Designing an antibody against a Pseudomonas helix-turn-helix protein

The target is a helix-turn-helix protein from Pseudomonas: MDVKQAFGIALRNARKRQKLTQEDFSIVSSRTYLSCLERGTKAVSLEKVVELTERLGIHPLALIVETFLVIDPGLDLEQLVDSVKSEMKKPS

The starting antibody Fv, with heavy (H:) and light (L:) chains each numbered sequentially: VH: QVQLVESGGGLVQPGGSLRLSCAASGFTFSSYGMSWVRQAPGKGLEWVSAIRPDLGVTYYADSVKGRFTISRDNSKNTLYLQMNSLRAEDTAVYYCARIKYIIGSGSFFDVWGQGTLVTVSS VL: QSALTQPASVSGSPGQSITISCTGTSSLVGSLDYLSWYQQHPGKAPKLMIYGANKRPSGVSNRFSGSKSGNTASLTISGLQAGDEADYYCSSKDDTTSNFVFGTGTKVEIK

Here is the predicted structure of the unmutated complex.
Amino acid sequence: MDVKQAFGIALRNARKRQKLTQEDFSIVSSRTYLSCLERGTKAVSLEKVVELTERLGIHPLALIVETFLVIDPGLDLEQLVDSVKSEMKKPS
Amino acid sequence: QVQLVESGGGLVQPGGSLRLSCAASGFTFSSYGMSWVRQAPGKGLEWVSAIRPDLGVTYYADSVKGRFTISRDNSKNTLYLQMNSLRAEDTAVYYCARIKYIIGSGSFFDVWGQGTLVTVSS
Amino acid sequence: QSALTQPASVSGSPGQSITISCTGTSSLVGSLDYLSWYQQHPGKAPKLMIYGANKRPSGVSNRFSGSKSGNTASLTISGLQAGDEADYYCSSKDDTTSNFVFGTGTKVEIK
């Protein structure tokens, strides 16, 4: 699956964990647009991720991290976090 | 030390159902993705299904979508494959495999069970 | 048919080097170093020989080496021995579908 499809799965999972419907996001985004995001037919901006995650009550990185975890069943969250920490320690 | 042991294979009629189990030991099962890979007699390896350690995300080959369901019970260190609507072409040895991921190297199957035979025949 | 194509068989004499090819698309082979190789003796489970296109897991002889060029990956067995007679499979994850794919398989024969 591509990144848009993986983001759609991550968004749906996060929404369902909060027991929200697509219509519960109507103030932030139209139901049609949310359906497109969850099906992976539209790309999302970082600004929109911030808006969606504010409604979900989670950090934007939680949604982005889940997206990449969905792409690869072998990718471990701890391993990913360690890789990010290692990259941040590299000299500029 | 790391070990995967499949069970539940057997003879079943077309249209029947069977549930396979894979008992894991020697590693933190809840930290690894798991997969089923099958091999028909005299044929090559065919990937069947995979499951993440978390998030409830599953993956299926097109040939088994809608008929097979992969699941896991992390409290029992056990992977499952529920096979419904079985066909003759599902006849194979079914292997349980552990998925390992390495940054820059991707995912691969580093540990395999010995397999369990499923025969679908009238 | 698998999207990863291998020759049906490859043969060599003891002590020689042989190479097994695995050809696929850019999404399976060409764009990433996510290719692995498995050895399978008759009646046994597969064993991981190479991961990340060219890396050996602990306990695998350095006679086994992997490489990749374009959309073709290769497994080379040097110093061919009787114990190398087996079936060999390449595998990759399709980066467009996230499905794993196995190659068609290659039987290595010692003559």
């Amino acid at each position: 699956m591509d990144v848009k499809q993986a983001f759609g799965i991550a968004l749906r999972n996060a929404r369902k964990r909060q027991k929200l419907t697509q219509e519960d996001f109507s103030i932030v985004s139209s139901r049609t647009y949310l359906s497109c995001l969850e099906r992976g037919t539209k790309a999302v901006s970082l600004e929109k991720v911030v808006e969606l995650t504010e409604r979900l009550g989670i950090h934007p990185l939680a949604l982005i991290v889940e997206t990449f975890l969905v792409i690869d069943p072998g990718l471990d969250l701890e391993q990913l976090v360690d890789s990010v920490k290692s990259e941040m320690k590299k000299p500029s | 030390q790391v070990q995967l042991v499949e069970s539940g294979g057997g003879l079943v009629q077309p249209g029947g159902s069977l549930r396979l189990s894979c008992a894991a030991s020697g590693f933190t099962f809840s930290s690894y993705g798991m997969s089923w890979v099958r091999q028909a007699p005299g044929k090559g390896l065919e990937w069947v299904s995979a499951i993440r350690p978390d998030l409830g995300v599953t993956y299926y080959a097109d040939s088994v979508k809608g008929r097979f369901t992969i699941s896991r019970d992390n409290s029992k260190n056990t992977l499952y494959l529920q096979m419904n609507s079985l066909r003759a072409e599902d006849t194979a040895v079914y292997y349980c495999a552990r998925i390992k991921y390495i940054i820059g190297s991707g995912s691969f199957f580093d540990v395999w069970g010995q397999g369990t035979l499923v025969t679908v025949s009238s | 048919q698998s999207a990863l194509t291998q020759p049906a068989s490859v043969s060599g004499s003891p002590g020689q080097s042989i190479t097994i090819s695995c050809t696929g698309t850019s999404s399976l082979v060409g764009s990433l170093d996510y290719l692995s190789w498995y050895q399978q003796h008759p009646g046994k489970a597969p064993k991981l020989m190479i991961y990340g296109a060219n890396k050996r897991p602990s306990g695998v002889s350095n006679r086994f080496s992997g490489s990749k060029s374009g959309n073709t990956a290769s497994l080379t067995i040097s110093g061919l021995q009787a114990g190398d007679e087996a079936d060999y499979y390449c595998s990759s994850k399709d980066d467009t579908t996230s499905n794993f794919v196995f190659g068609t398989g290659t039987k290595v024969e010692i003559k």

All structures and binding effects here are computed and would need experimental confirmation.

Round 1 tried H:S107G + L:S98R. H:Ser107 had hydrogen-bonded to target Asp72, and L:Ser98 to the backbone of target Met1 and Ile71. The predicted effect was a large impairment, and the starting design remained the parent. No reliable complex emerged. Glycine lacks a hydroxyl and arginine needs room, so either could have been responsible.

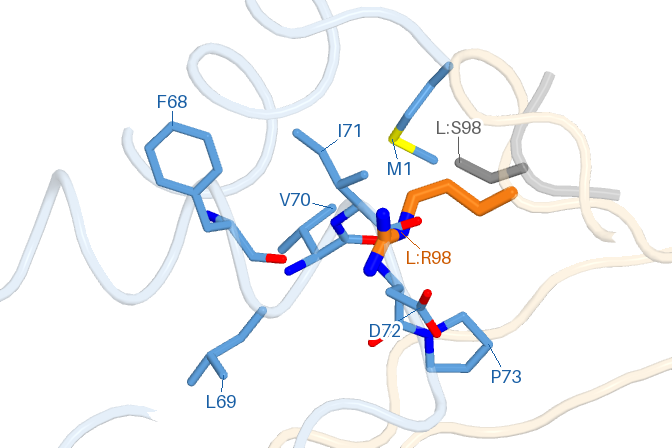
L:S98R overlaid on the parent's pose near target Met1, Ile71 and Asp72, with the old side chain gray, the new one orange and target residues blue. These views use one predicted model apiece and draw its polar contacts as dashes; the discussion ignores those that don't recur across predictions.

Round 2 made the swap L:T96S, where threonine had formed a backbone-to-backbone hydrogen bond with target Met1. Predicted binding held about steady, and the parent was retained. Serine only grazed Met1, suggesting that the bond contributed little.

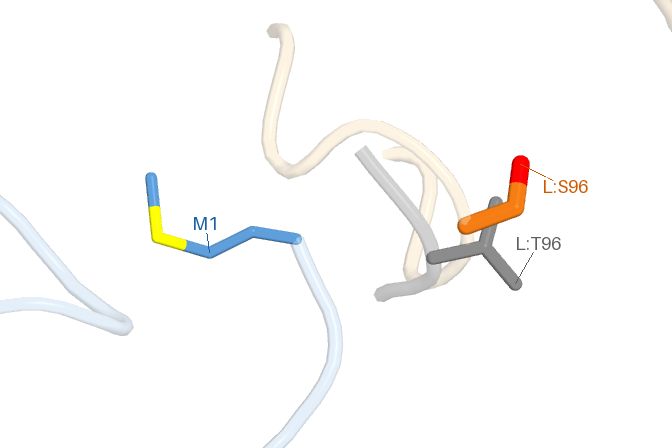
L:T96S beside target Met1.

Round 3 combined H:I99P + H:S107Y. The isoleucine had rested against target Pro73 and Gly74, and the serine had bonded to Asp72. The pair was predicted to be strongly destabilizing for binding and was dropped. The model found no convincing placement. Proline may have distorted CDR-H3, or tyrosine may have crowded Asp72.

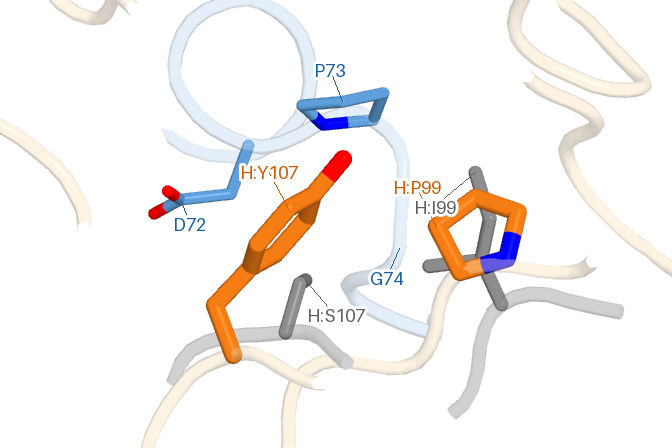
H:S107Y + H:I99P near target Asp72, Pro73 and Gly74.

Round 4 tested H:P53K in CDR-H2, where proline had only brushed target Pro73. This was a predicted improvement and became the parent. Lysine lay against target Asp76 and formed a salt bridge with it, the likely source of the gain. Elsewhere, the backbone of H:Leu55 gained a hydrogen bond to target Asn13, while H:Ile99 lost its packing on Pro73 and Gly74.

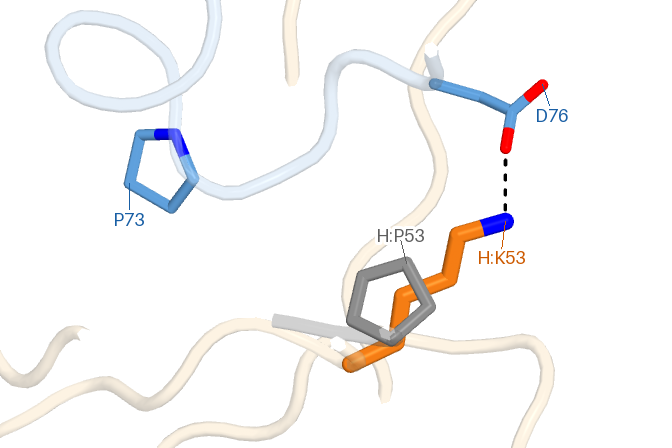
H:P53K with target Pro73 and Asp76.

Round 5 introduced H:R52Y. Arginine had hydrogen-bonded to the backbone of target Leu69, Asp72 and Leu75 and packed against Leu69 and Pro73. Predicted binding was far lower, so the parent stood. The variant had no dependable pose. Arginine can donate hydrogen bonds to several carbonyls at once, which tyrosine probably could not reproduce.

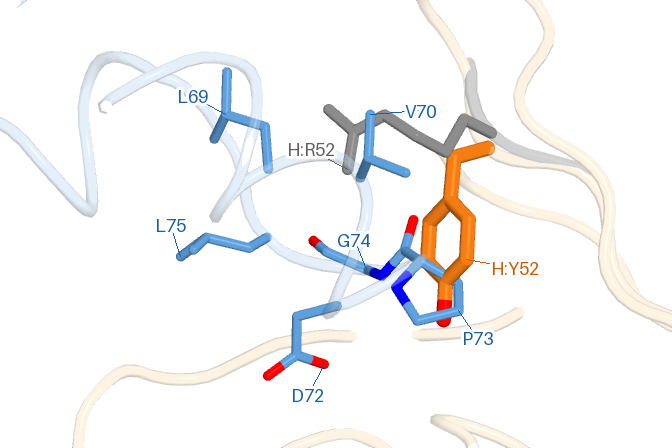
H:R52Y overlaid on the parent's pose near target Leu69, Asp72, Pro73 and Leu75.

Round 6 paired H:S107F + L:S98N, replacing the serines that bonded to target Asp72 and to the Met1 and Ile71 backbone. The computed verdict was sharply destabilizing, and the pair was discarded. The complex could not be placed with confidence. Phenylalanine offers a carboxylate no hydroxyl, though the larger asparagine may also have interfered.

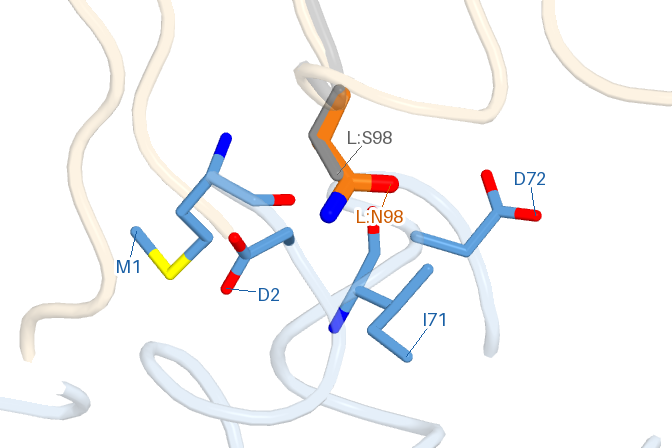
L:S98N overlaid on the parent's pose near target Met1, Ile71 and Asp72.

Round 7 tried H:Y101H. Tyrosine had packed against target Asp72, Gly74 and Leu75, with its backbone bonded to Gln79. The prediction was an improvement, and the swap was carried forward. Histidine kept the Gly74, Leu75 and Gln79 contacts and added a hydrogen bond to Asp72, so a smaller polar ring seemed to suit this acidic spot. The gain came despite L:Thr97 losing a backbone bond to target Met1 and L:Ser98 its packing there.

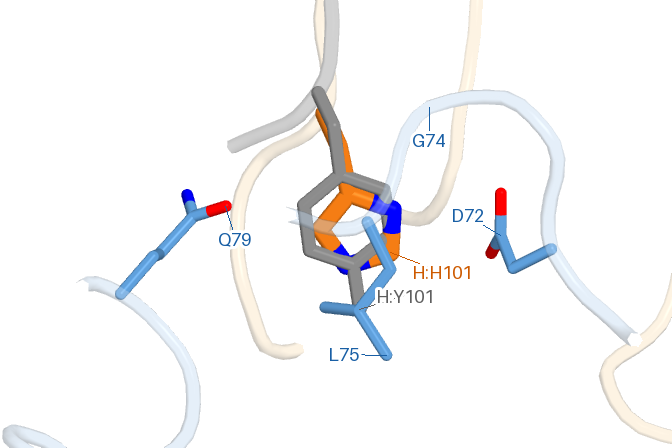
H:Y101H among target Asp72, Gly74, Leu75 and Gln79.

Round 8 combined H:R52W + H:Y59H. Arginine had held the target backbone at Leu69, Asp72 and Leu75, while tyrosine had packed on Met1 and Pro73 and bonded to the Val70 backbone. Modelled binding fell steeply, and neither swap was kept. No credible pose was found. Losing arginine's bonds would fit round 5, but the shorter histidine may have contributed.

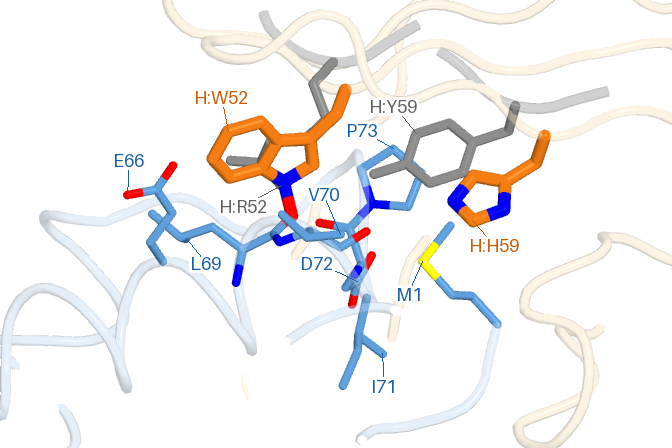
H:R52W + H:Y59H near target Met1, Leu69, Val70, Asp72 and Pro73.

Round 9 tested H:H101L + H:I103S. Histidine had contacted target Asp72, Gly74, Leu75 and Gln79, and isoleucine had leaned on the helix at Gln79 and Ser83. The pair was predicted to destabilize binding severely and was set aside. The binding arrangement became uncertain. Leucine cannot hydrogen-bond through its side chain and serine covers less surface, and either loss may have mattered.

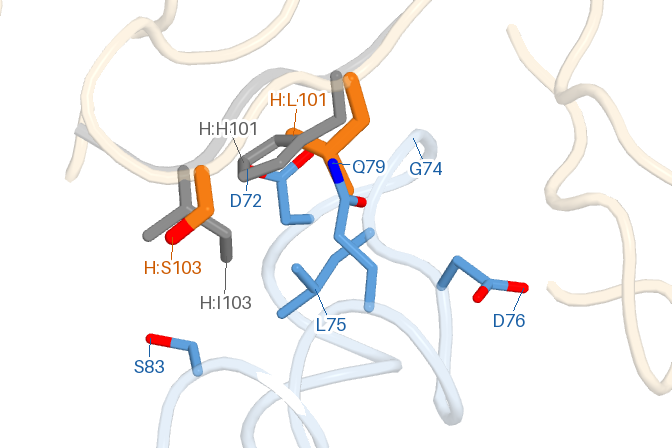
H:H101L + H:I103S overlaid on the parent's pose near target Asp72, Leu75, Gln79 and Ser83.

Round 10 made the swap H:Y59V, removing the tyrosine that touched target Met1 and Pro73 and bonded to the Val70 backbone. A large impairment was predicted, leaving the parent unchanged. The model could not settle on a complex. Valine probably lacked both the reach and the hydroxyl needed here.

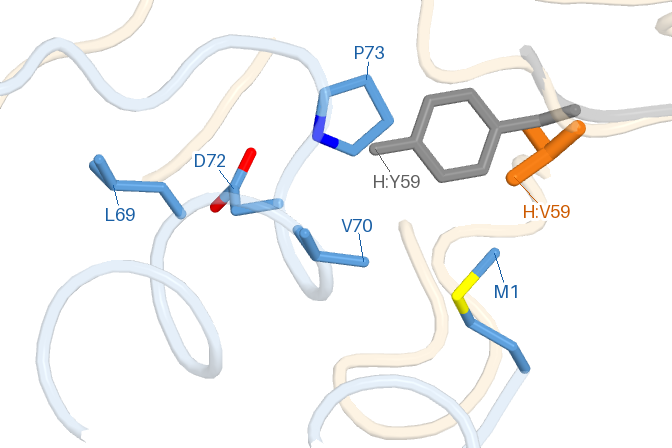
H:Y59V overlaid on the parent's pose near target Met1, Val70 and Pro73.

Round 11 paired H:G33A + H:I103N. Glycine, in CDR-H1, had scarcely reached target Pro73, and isoleucine had packed on Gln79 and Ser83. Predicted binding was higher, and both swaps entered the parent. Alanine grazed Pro73 and Gly74, while asparagine lay against Gln79 and hydrogen-bonded to its backbone. H:His101 also gained packing on Gln79, and L:Lys93 recovered a bond to the target's Ile71 backbone. An amide plausibly suited this polar stretch of helix, but alanine may share the credit.

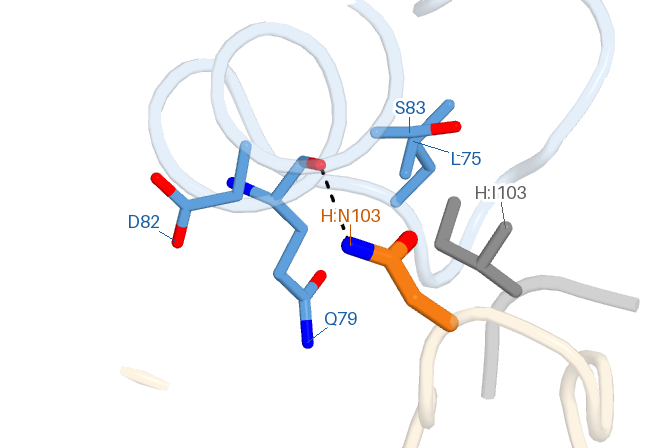
H:I103N beside target Gln79, Asp82 and Ser83.

Round 12 introduced H:S107K at the serine bonded to target Asp72. The computed effect on binding was strongly destabilizing, and the swap was rejected. No trustworthy pose remained. Although lysine complements aspartate in charge, it was probably too long for this site.

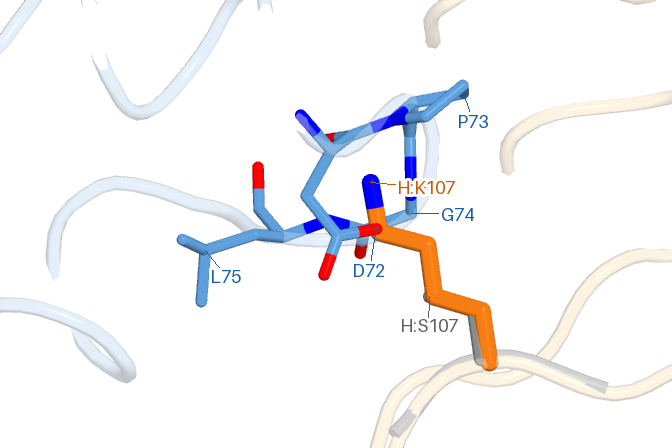
H:S107K overlaid on the parent's pose near target Asp72, Gly74 and Leu75.

Round 13 tried H:Y59W, again replacing the tyrosine that packed on target Met1 and Pro73 and bonded to Val70. The model predicted a major impairment, so tyrosine stayed. Tryptophan packed against all three residues but made no hydrogen bond to the Val70 backbone. H:Lys53 also lost packing on target Asp76, although H:Ala33 gained packing on Pro73 and L:Thr97 regained its Met1 bond. As with valine, the missing hydroxyl was a likely cause.

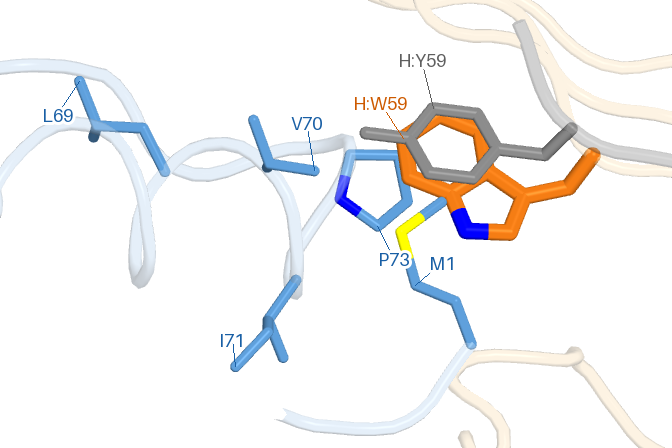
H:Y59W with target Met1, Val70 and Pro73.

Round 14 combined L:L28M + L:Y34K in CDR-L1, where neither residue had made lasting contact with the target. Predicted binding rose, and this variant became the parent. Neither new residue made lasting contact either, so the contacts did not explain the gain.

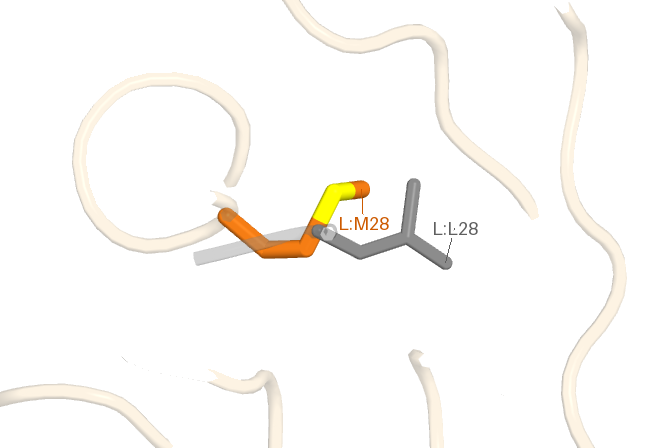
L:L28M, with no target residue close enough to be drawn.

Round 15 tested H:S107T at the serine bonded to target Asp72. The swap was predicted to be roughly neutral for binding, and the parent kept serine. Threonine preserved the hydrogen bond. Every variant lacking a small hydroxyl side chain here had fared badly, suggesting that this was the feature required.

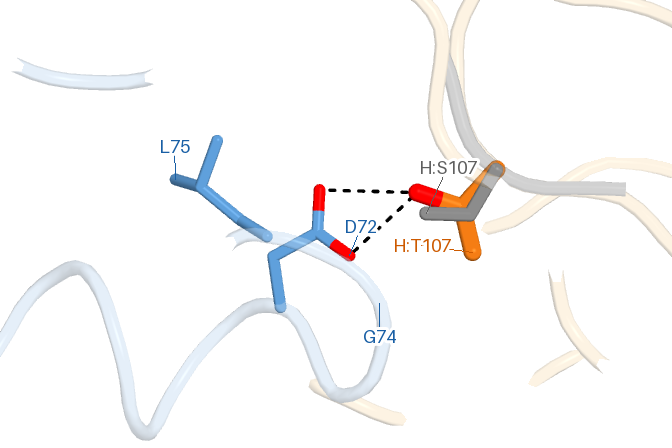
H:S107T near target Asp72, Gly74 and Leu75.

Round 16 paired H:T58V + H:H101L. Threonine had only skimmed target Met1. Histidine, by then without its Asp72 bond, had packed on Gly74, Leu75 and Gln79 and bonded to Gln79 through its backbone. The prediction was a large impairment, and the pair was dropped. Valine still skimmed Met1, and leucine kept everything except the Gln79 packing. That modest change hardly explained the size of the loss. Leucine was the suspect, given round 9, but it was never tested alone.

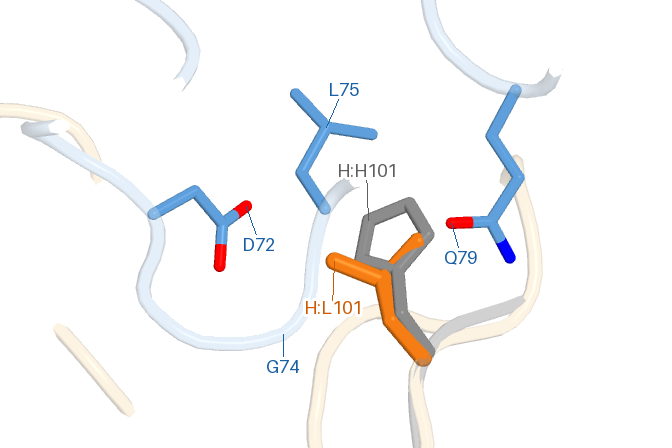
H:H101L among target Asp72, Gly74, Leu75 and Gln79.

The best design came from round 14 and carried H:G33A + H:P53K + H:Y101H + H:I103N + L:L28M + L:Y34K. It was predicted to bind far better than the start, with a confidently modelled interface.

Its sequence was: VH: QVQLVESGGGLVQPGGSLRLSCAASGFTFSSYAMSWVRQAPGKGLEWVSAIRKDLGVTYYADSVKGRFTISRDNSKNTLYLQMNSLRAEDTAVYYCARIKHINGSGSFFDVWGQGTLVTVSS VL: QSALTQPASVSGSPGQSITISCTGTSSMVGSLDKLSWYQQHPGKAPKLMIYGANKRPSGVSNRFSGSKSGNTASLTISGLQAGDEADYYCSSKDDTTSNFVFGTGTKVEIK

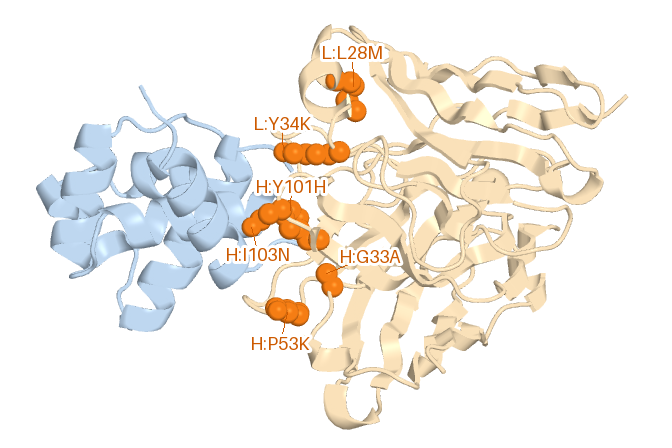
The final complex, with the target pale blue, the binder pale orange and side chains that differ from the start as orange spheres.

Overall, the predictions favored a binder that grips the target from Leu69 to Gln79, across a helix end, a loop and the next helix. At its core were H:Arg52, bonding to several backbone groups, H:Tyr59, supplying a ring and a bond to Val70, and serine or threonine at H:107, facing Asp72. Around these, the models preferred lysine at H:53 for Asp76, histidine at H:101 against Gly74 and Leu75, and possibly asparagine at H:103 for Gln79. L:Lys93 and L:Ser98 added bonds to the target backbone, while H:Leu55, H:Val57 and L:Phe100 covered target Leu69, Val70 and Pro73, respectively.

The predictions argued against aromatic replacements for H:Arg52, trading away H:Tyr59, and long or bulky side chains at H:107. Leucine at H:101 and larger residues at L:98 also looked risky, though they appeared only in paired swaps.